User: Which surface of the target does this minibinder cover? The target is an SRPBCC domain-containing protein from Alphaproteobacteria.

Target sequence: MSRDNDDGGLDSGSLSLIVRRVVDGTPDAAFQAWTEPEQIKSWWGPANVTCTDCAIDLRVGGYYRIANELPDGTVIWIVGEFVRIEPPHLLEYSWATGSEPVYPEGVEQRVVVRFVATGSRTEVIVEHSNNPSQEVLDDHRVGWLGCLDGLEAFLSAD

Starting binder: SRRERERRIRRLKRRAKKTYRFAEFVGLEDDPEFKRLFKEAAEAAKAGDRERFNYYARKLAKLLLQ

The predicted pose of the binder on its target:
Amino acid sequence: MSRDNDDGGLDSGSLSLIVRRVVDGTPDAAFQAWTEPEQIKSWWGPANVTCTDCAIDLRVGGYYRIANELPDGTVIWIVGEFVRIEPPHLLEYSWATGSEPVYPEGVEQRVVVRFVATGSRTEVIVEHSNNPSQEVLDDHRVGWLGCLDGLEAFLSAD
Amino acid sequence: SRRERERRIRRLKRRAKKTYRFAEFVGLEDDPEFKRLFKEAAEAAKAGDRERFNYYARKLAKLLLQ
Repeated sequence: MSRDNDDGGLDSGSLSLIVRRVVDGTPDAAFQAWTEPEQIKSWWGPANVTCTDCAIDLRVGGYYRIANELPDGTVIWIVGEFVRIEPPHLLEYSWATGSEPVYPEGVEQRVVVRFVATGSRTEVIVEHSNNPSQEVLDDHRVGWLGCLDGLEAFLSAD
Repeated sequence: SRRERERRIRRLKRRAKKTYRFAEFVGLEDDPEFKRLFKEAAEAAKAGDRERFNYYARKLAKLLLQ
């Protein structure tokens, strides 16, 4: 039946995920990586996906878009609206994908990203709530972990 | 019910307004195809016609996200 009843202790009706990663750099550096379009294009993407276009109007009520290009050349857009911005520690925005209506009926998917100083490094905490189904939630969890791999590599000193 | 229809109209109009503001964000608010599709979506919103609204909303998303 439900395969995720024991994951994180969530109720069976809850469709939220949380993923975490400690990365090099300060909260300011991680926040900039997450909010500067040219930096996003360098690190964004789950495995097999690259960001080929990004635009951000970084203000409450401002919009963003991120192009996710798959290996076969298909582009899946992520778009949304910023709800809360508290540099360098907090970013909150809505989330919609692809060919779905830009502003769907019902409860919008929501992403909250926190940047917490951890010694000389930063813990990045991504919470993605109001997923439309368990299948979509599972896909997002995999995707976010891949994105955090990219961010970690991007922020590592060479 | 009348109350349900009124709630639906309000939600559809809010979605239409946000779609228009997104079109401004990407610079397509004056595109002839956008104007044509948006007119249909706006009329559907005023009528509380969720299915027709969603039909045009998907076409608008495709246009705006190229």

Advisor: It covers target strands bearing A55, Y63, Y64, R65, W77, V79 and E81, and a loop running from S99 to E105. The binder meets them with helices 1 and 3 and its own L65. All structures and outcomes here are computed predictions, with nothing measured experimentally.

User: What do the swaps Y55E and A61S do? Both are in binder helix 3, where Y55 has no lasting target contact and A61 grazes target G98, S99, E100 and V102.

Advisor: This mutant ranks higher and becomes the best design so far. E55 also stays clear of the target, while S61 rests against target P101 and hydrogen-bonds to the V102 backbone. Its small hydroxyl may anchor the loop, though neither swap is tried alone.

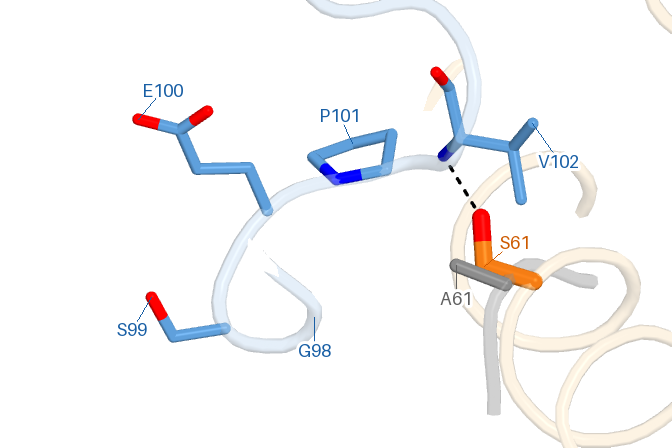
A61S beside target G98 to V102, with the old side chain gray, the new one orange and target residues blue. Dashes in these pictures mark polar contacts in a single prediction; the text goes by what most predictions agree on, which may be fewer bonds.

User: How about R21E, F22R and F25Y in helix 1? All three old residues touch target Y63. F22 also reaches V79 and V102, and F25 reaches A55, D57, Y64 and R65.

Advisor: Predicted binding is greatly reduced, and the binder has no reliable placement. Making this largely hydrophobic contact more polar is a plausible cause.

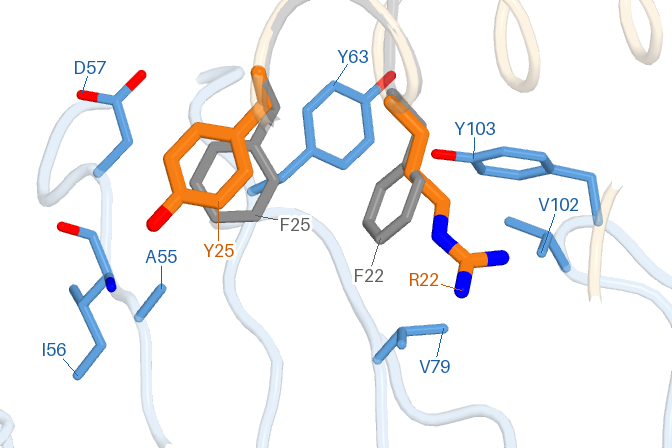
F25Y and F22R, overlaid on the earlier pose, near target A55, D57, Y63 and V79.

User: And R21A with L64W? Binder R21 lies against target Y63, and L64 in helix 3 brushes target R65.

Advisor: The mutant ranks lower, with an uncertain pose. Alanine may leave the tyrosine uncovered, or tryptophan may be too bulky.

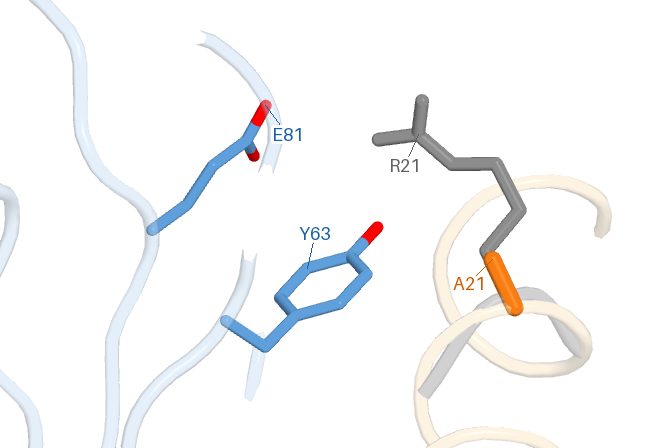
R21A near target Y63 and E81.

User: What about R15Q with L65F? In helix 1, R15 hydrogen-bonds to the target Y103 backbone and forms a salt bridge with E105. Binder L65, in a loop, touches target W77 and V79, with a backbone hydrogen bond to W77.

Advisor: It ranks far worse, and no dependable complex emerges. Glutamine cannot form the salt bridge, and a rigid ring may fit differently from leucine. Either could matter.

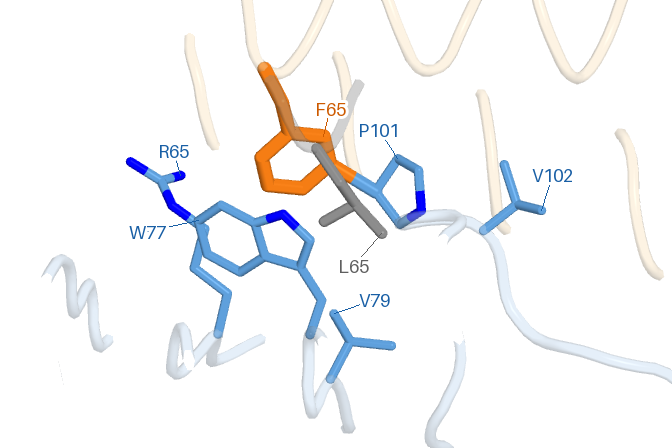
L65F among target R65, W77, V79, P101 and V102.

User: What does F22R do alone, replacing the ring that meets target Y63, V79 and V102?

Advisor: It is predicted to impair binding severely, leaving the pose unresolved. A charge probably suits this hydrophobic patch poorly, which could be enough to explain the earlier triple mutant containing it.

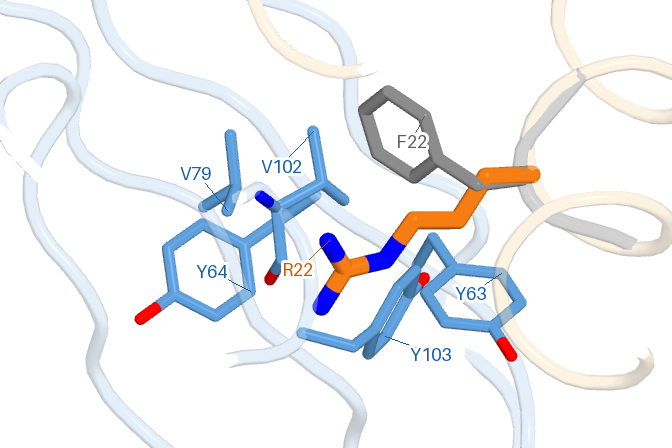
F22R, overlaid on the earlier pose, near target Y63, V79 and V102.

User: How do A41L, F53I and N54R fare together? A41 in helix 2 and F53 in helix 3 make no steady target contact, and N54 hydrogen-bonds to target E105.

Advisor: Predicted binding is improved, so all three carry forward. L41 and I53 meet target Y103, and R54 forms a salt bridge with E105. Binder A57 also reaches Y103, S61 touches E100, and T19 hydrogen-bonds to the V102 backbone, while K18 leaves Y103. The aliphatic side chains seem to cradle the tyrosine, but the credit belongs to the set.

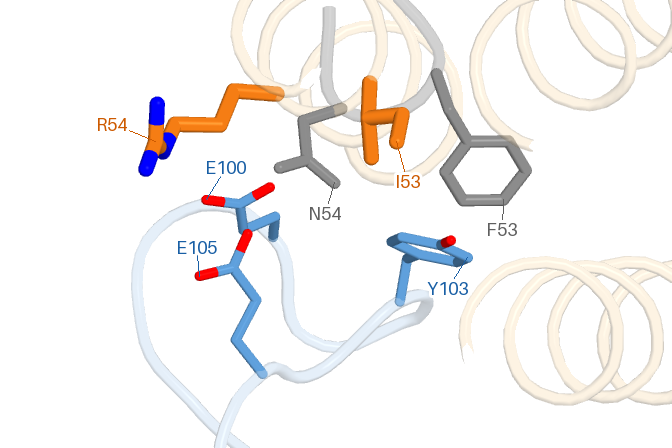
N54R and F53I with target E100, Y103 and E105.

User: Suppose that leucine against target Y103 becomes phenylalanine, L41F?

Advisor: The mutant ranks far lower. F41 has no steady hold on the target. Binder T19 loses its bond to target V102, and R58 and S61 lose their contacts with S99 and E100. The ring probably fits poorly where leucine sat, disturbing how the loop is held.

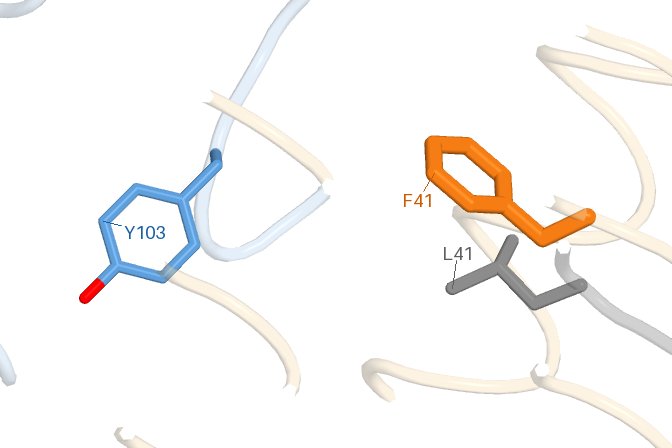
L41F beside target Y103.

User: What of A57F, S61L and L65M? Binder A57 touches target Y103, and S61 touches E100 and bonds to the V102 backbone. Binder L65 now contacts target R65, W77, V79, P101 and V102.

Advisor: This ranks much worse, with no trustworthy pose. Larger residues at 57 and 61 may crowd the loop, and leucine lacks serine's hydroxyl. Methionine's share is unknown.

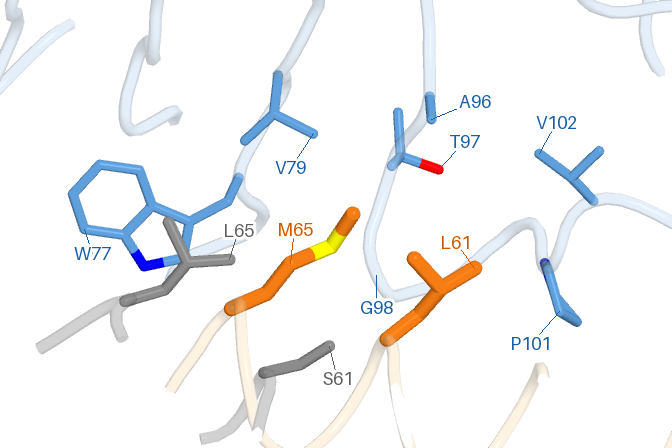
L65M and S61L near target W77, V79, P101 and V102.

User: And A57G with S61D, at those same positions facing target Y103, E100 and V102?

Advisor: Predicted binding drops sharply, and the placement is uncertain. Glycine can loosen a helix, and aspartate may be repelled by target E100.

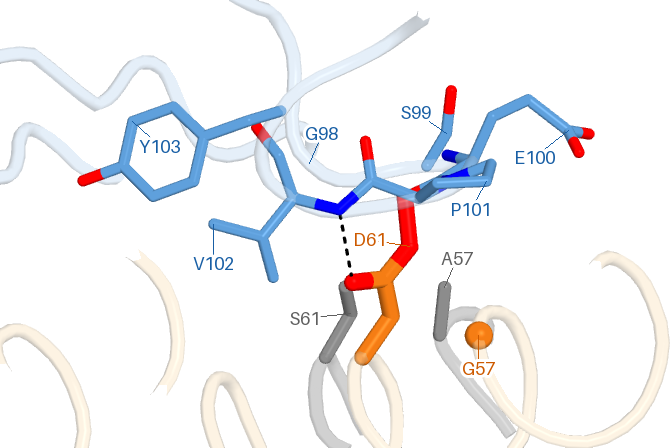
S61D and A57G along target G98 to Y103.

User: How about F22L with L65K? Both old residues touch target V79 and V102, with F22 also on Y63 and binder L65 on W77.

Advisor: The pair is predicted to impair binding greatly and yields no reliable complex. Leucine may underfill the ring's space, while lysine brings a charge to a greasy patch near target R65.

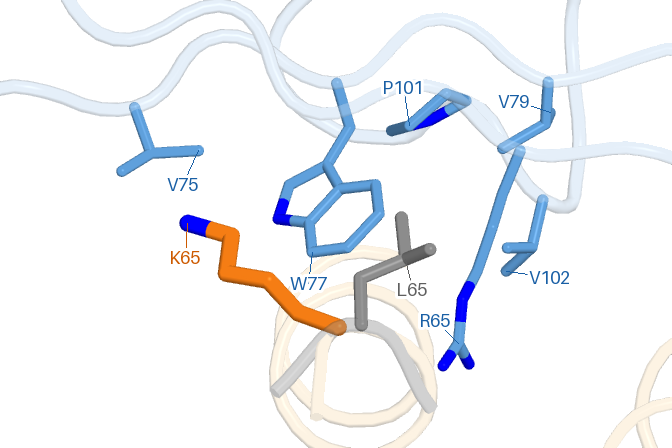
L65K, overlaid on the earlier pose, near target R65, W77, V79 and V102.

User: What happens with L41A and S61A, restoring the starting residues where the binder meets target Y103, E100 and V102?

Advisor: It ranks far lower, without a settled pose. Losing both the leucine's surface and the serine's hydrogen bond probably loosens the grip on the loop, though their shares cannot be separated.

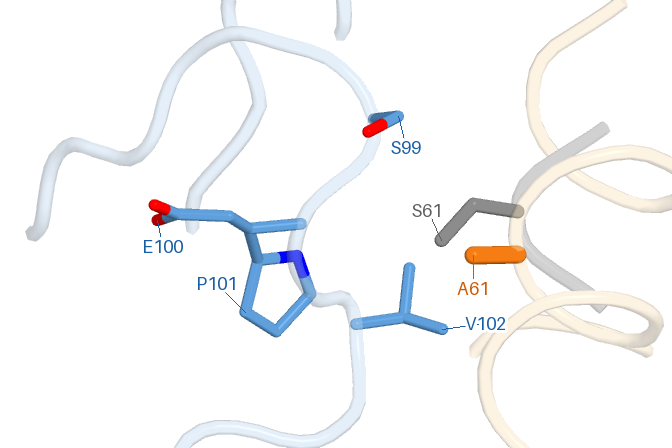
S61A beside target S99 to V102.

User: And A16V with S61I? A16 in helix 1 just grazes target Y103, and S61 bonds to the V102 backbone.

Advisor: Again the mutant ranks far worse, and its position is unclear. Both swaps add branched bulk beside the loop, and isoleucine cannot supply a side-chain hydrogen bond.

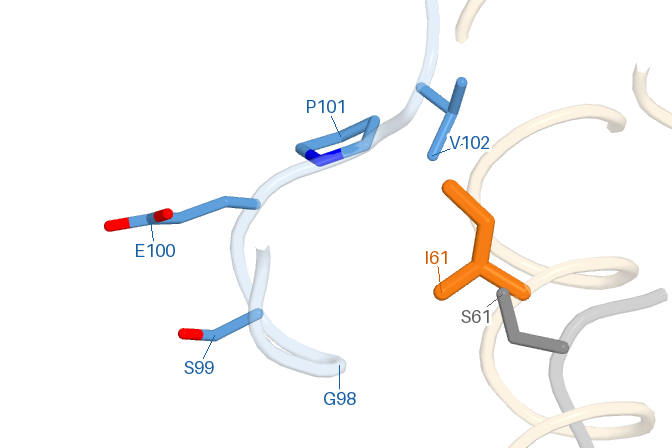
S61I beside target G98 to V102.

User: What about R15F with L65F? Binder R15 touches target Y103 and E105 and bonds to the backbone of Y103 and P104. Binder L65 sits on the patch around target W77.

Advisor: Predicted binding is reduced. The pose shifts, with F15 against target V102, Y103 and P104, and F65 against V79, A96, T97 and V102. Binder L12, R54 and R58 gain contacts with the target loop, but T19 and F22 lose target V102, and F25 loses D57. The new packing apparently fails to make up for the lost hydrogen bonds and W77 contact.

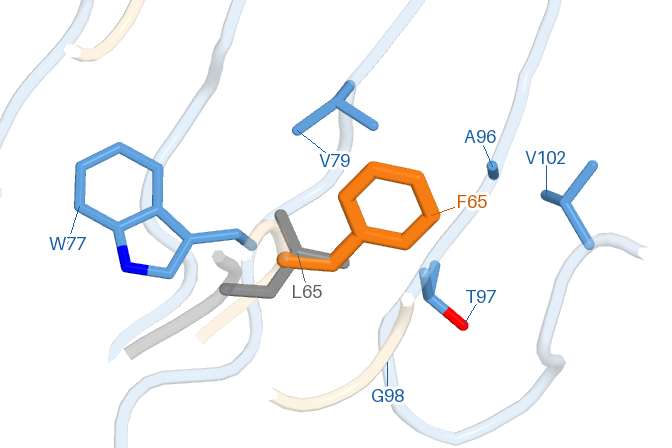
L65F near target W77, V79, A96, T97 and V102, with the old binder overlaid on the new pose.

User: What does L64A do? That leucine only brushes target V102.

Advisor: The mutant ranks much lower and cannot be placed with confidence. So light a contact does not explain that. Leucine may support the binder's own fold.

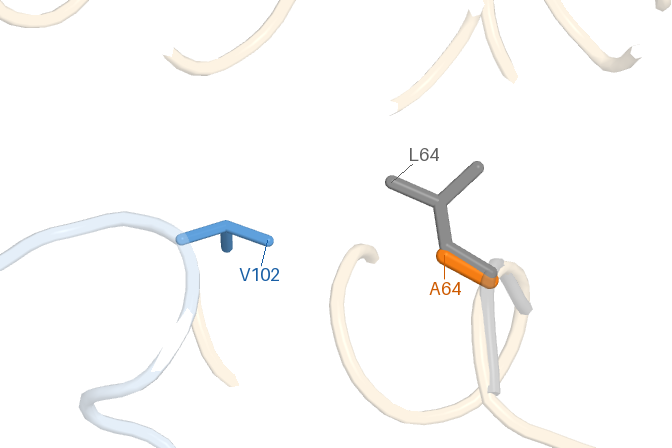
L64A beside target V102.

User: How do F22L, R58V and L65W fare? Binder F22 and L65 share target V79 and V102, and R58 in helix 3 touches target S99.

Advisor: They are predicted to impair binding heavily, with no clear pose. Shrinking one hydrophobic residue and enlarging another may spoil the fit, and valine is less suited to a helix than arginine.

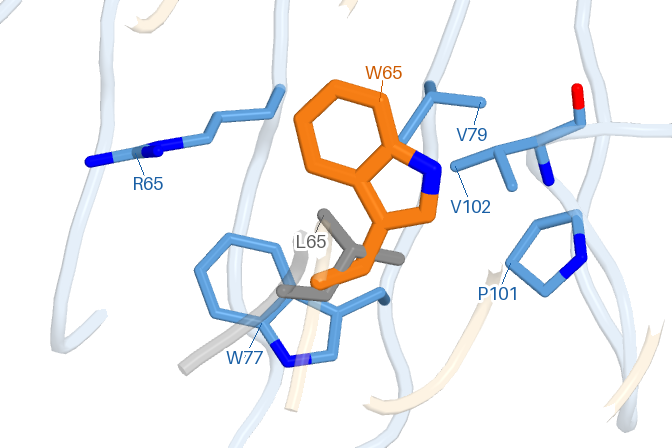
L65W, overlaid on the earlier pose, near target R65, W77, V79 and V102.

User: And T19L in helix 1, where threonine hydrogen-bonds to the target V102 backbone?

Advisor: This ranks better and becomes the best design so far. L19 nestles against target V102, and binder K18 gains a backbone hydrogen bond with target Y63. Hydrophobic contact with the valine seems worth more here than threonine's bond.

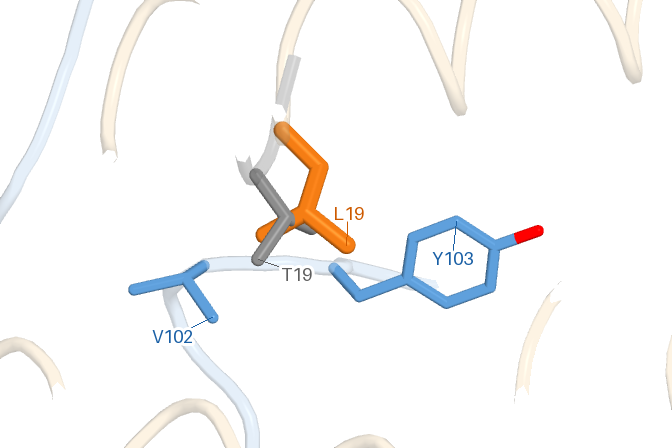
T19L beside target V102 and Y103.

User: What about R15M with F25H? Binder R15 holds target Y103, P104 and E105, and F25 lies across A55, D57, Y63 and Y64.

Advisor: Predicted binding is much reduced, and the pose is unreliable. Methionine gives up arginine's charge and hydrogen bonds, while histidine offers a smaller, more polar ring. Either may be responsible.

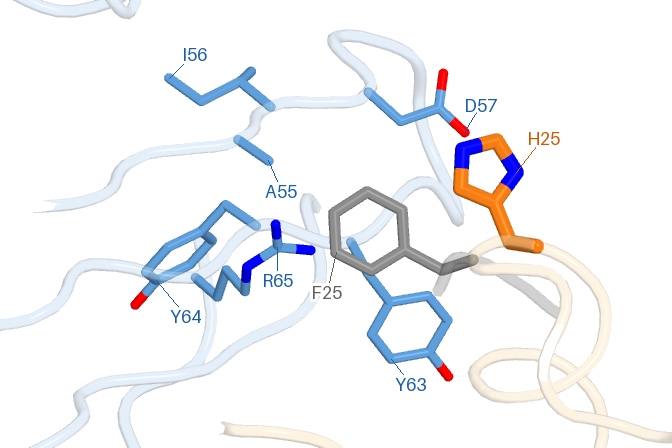
F25H, overlaid on the earlier pose, near target A55, D57, Y63 and Y64.

User: Which design ranks highest overall?

Advisor: The one carrying T19L, A41L, F53I, N54R, Y55E and A61S. It ranks far higher than the start, and its interface is predicted with confidence.

Final binder: SRRERERRIRRLKRRAKKLYRFAEFVGLEDDPEFKRLFKELAEAAKAGDRERIREYARKLSKLLLQ

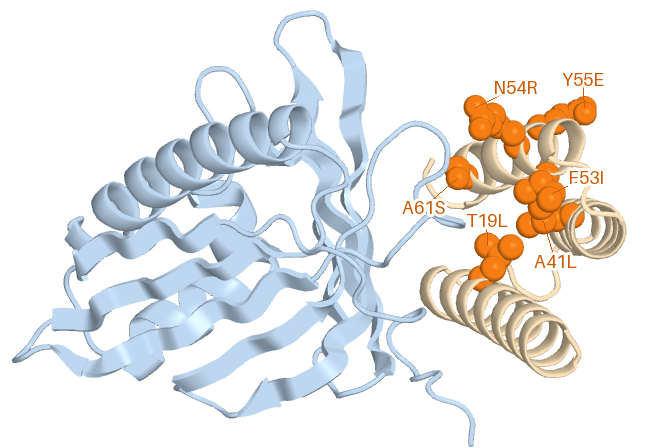
The final complex, with the target pale blue, the binder pale orange and side chains that differ from the start as orange spheres.

User: So what does this target want from a binder?

Advisor: The predictions favor hydrophobic cover on the strands and a snug fit around the loop. On the strands, binder F22 and F25 meet target Y63 and its neighbors, and binder L65 covers W77 and V79. At the loop, binder L19 and L64 meet target V102, while L41, I53 and a small A57 surround Y103.

The favored polar contacts are binder S61 bonding to the target V102 backbone, R15 holding the loop backbone and E105, K18 pairing with E81 and E108, and R58 with E100.

Single swaps support leucine at binder position 19 and argue against arginine at 22, phenylalanine at 41 and alanine at 64. Mutants that replace binder R15, F25, A57, S61 or L65 also rank lower, but each carries several swaps, so those warnings are less certain.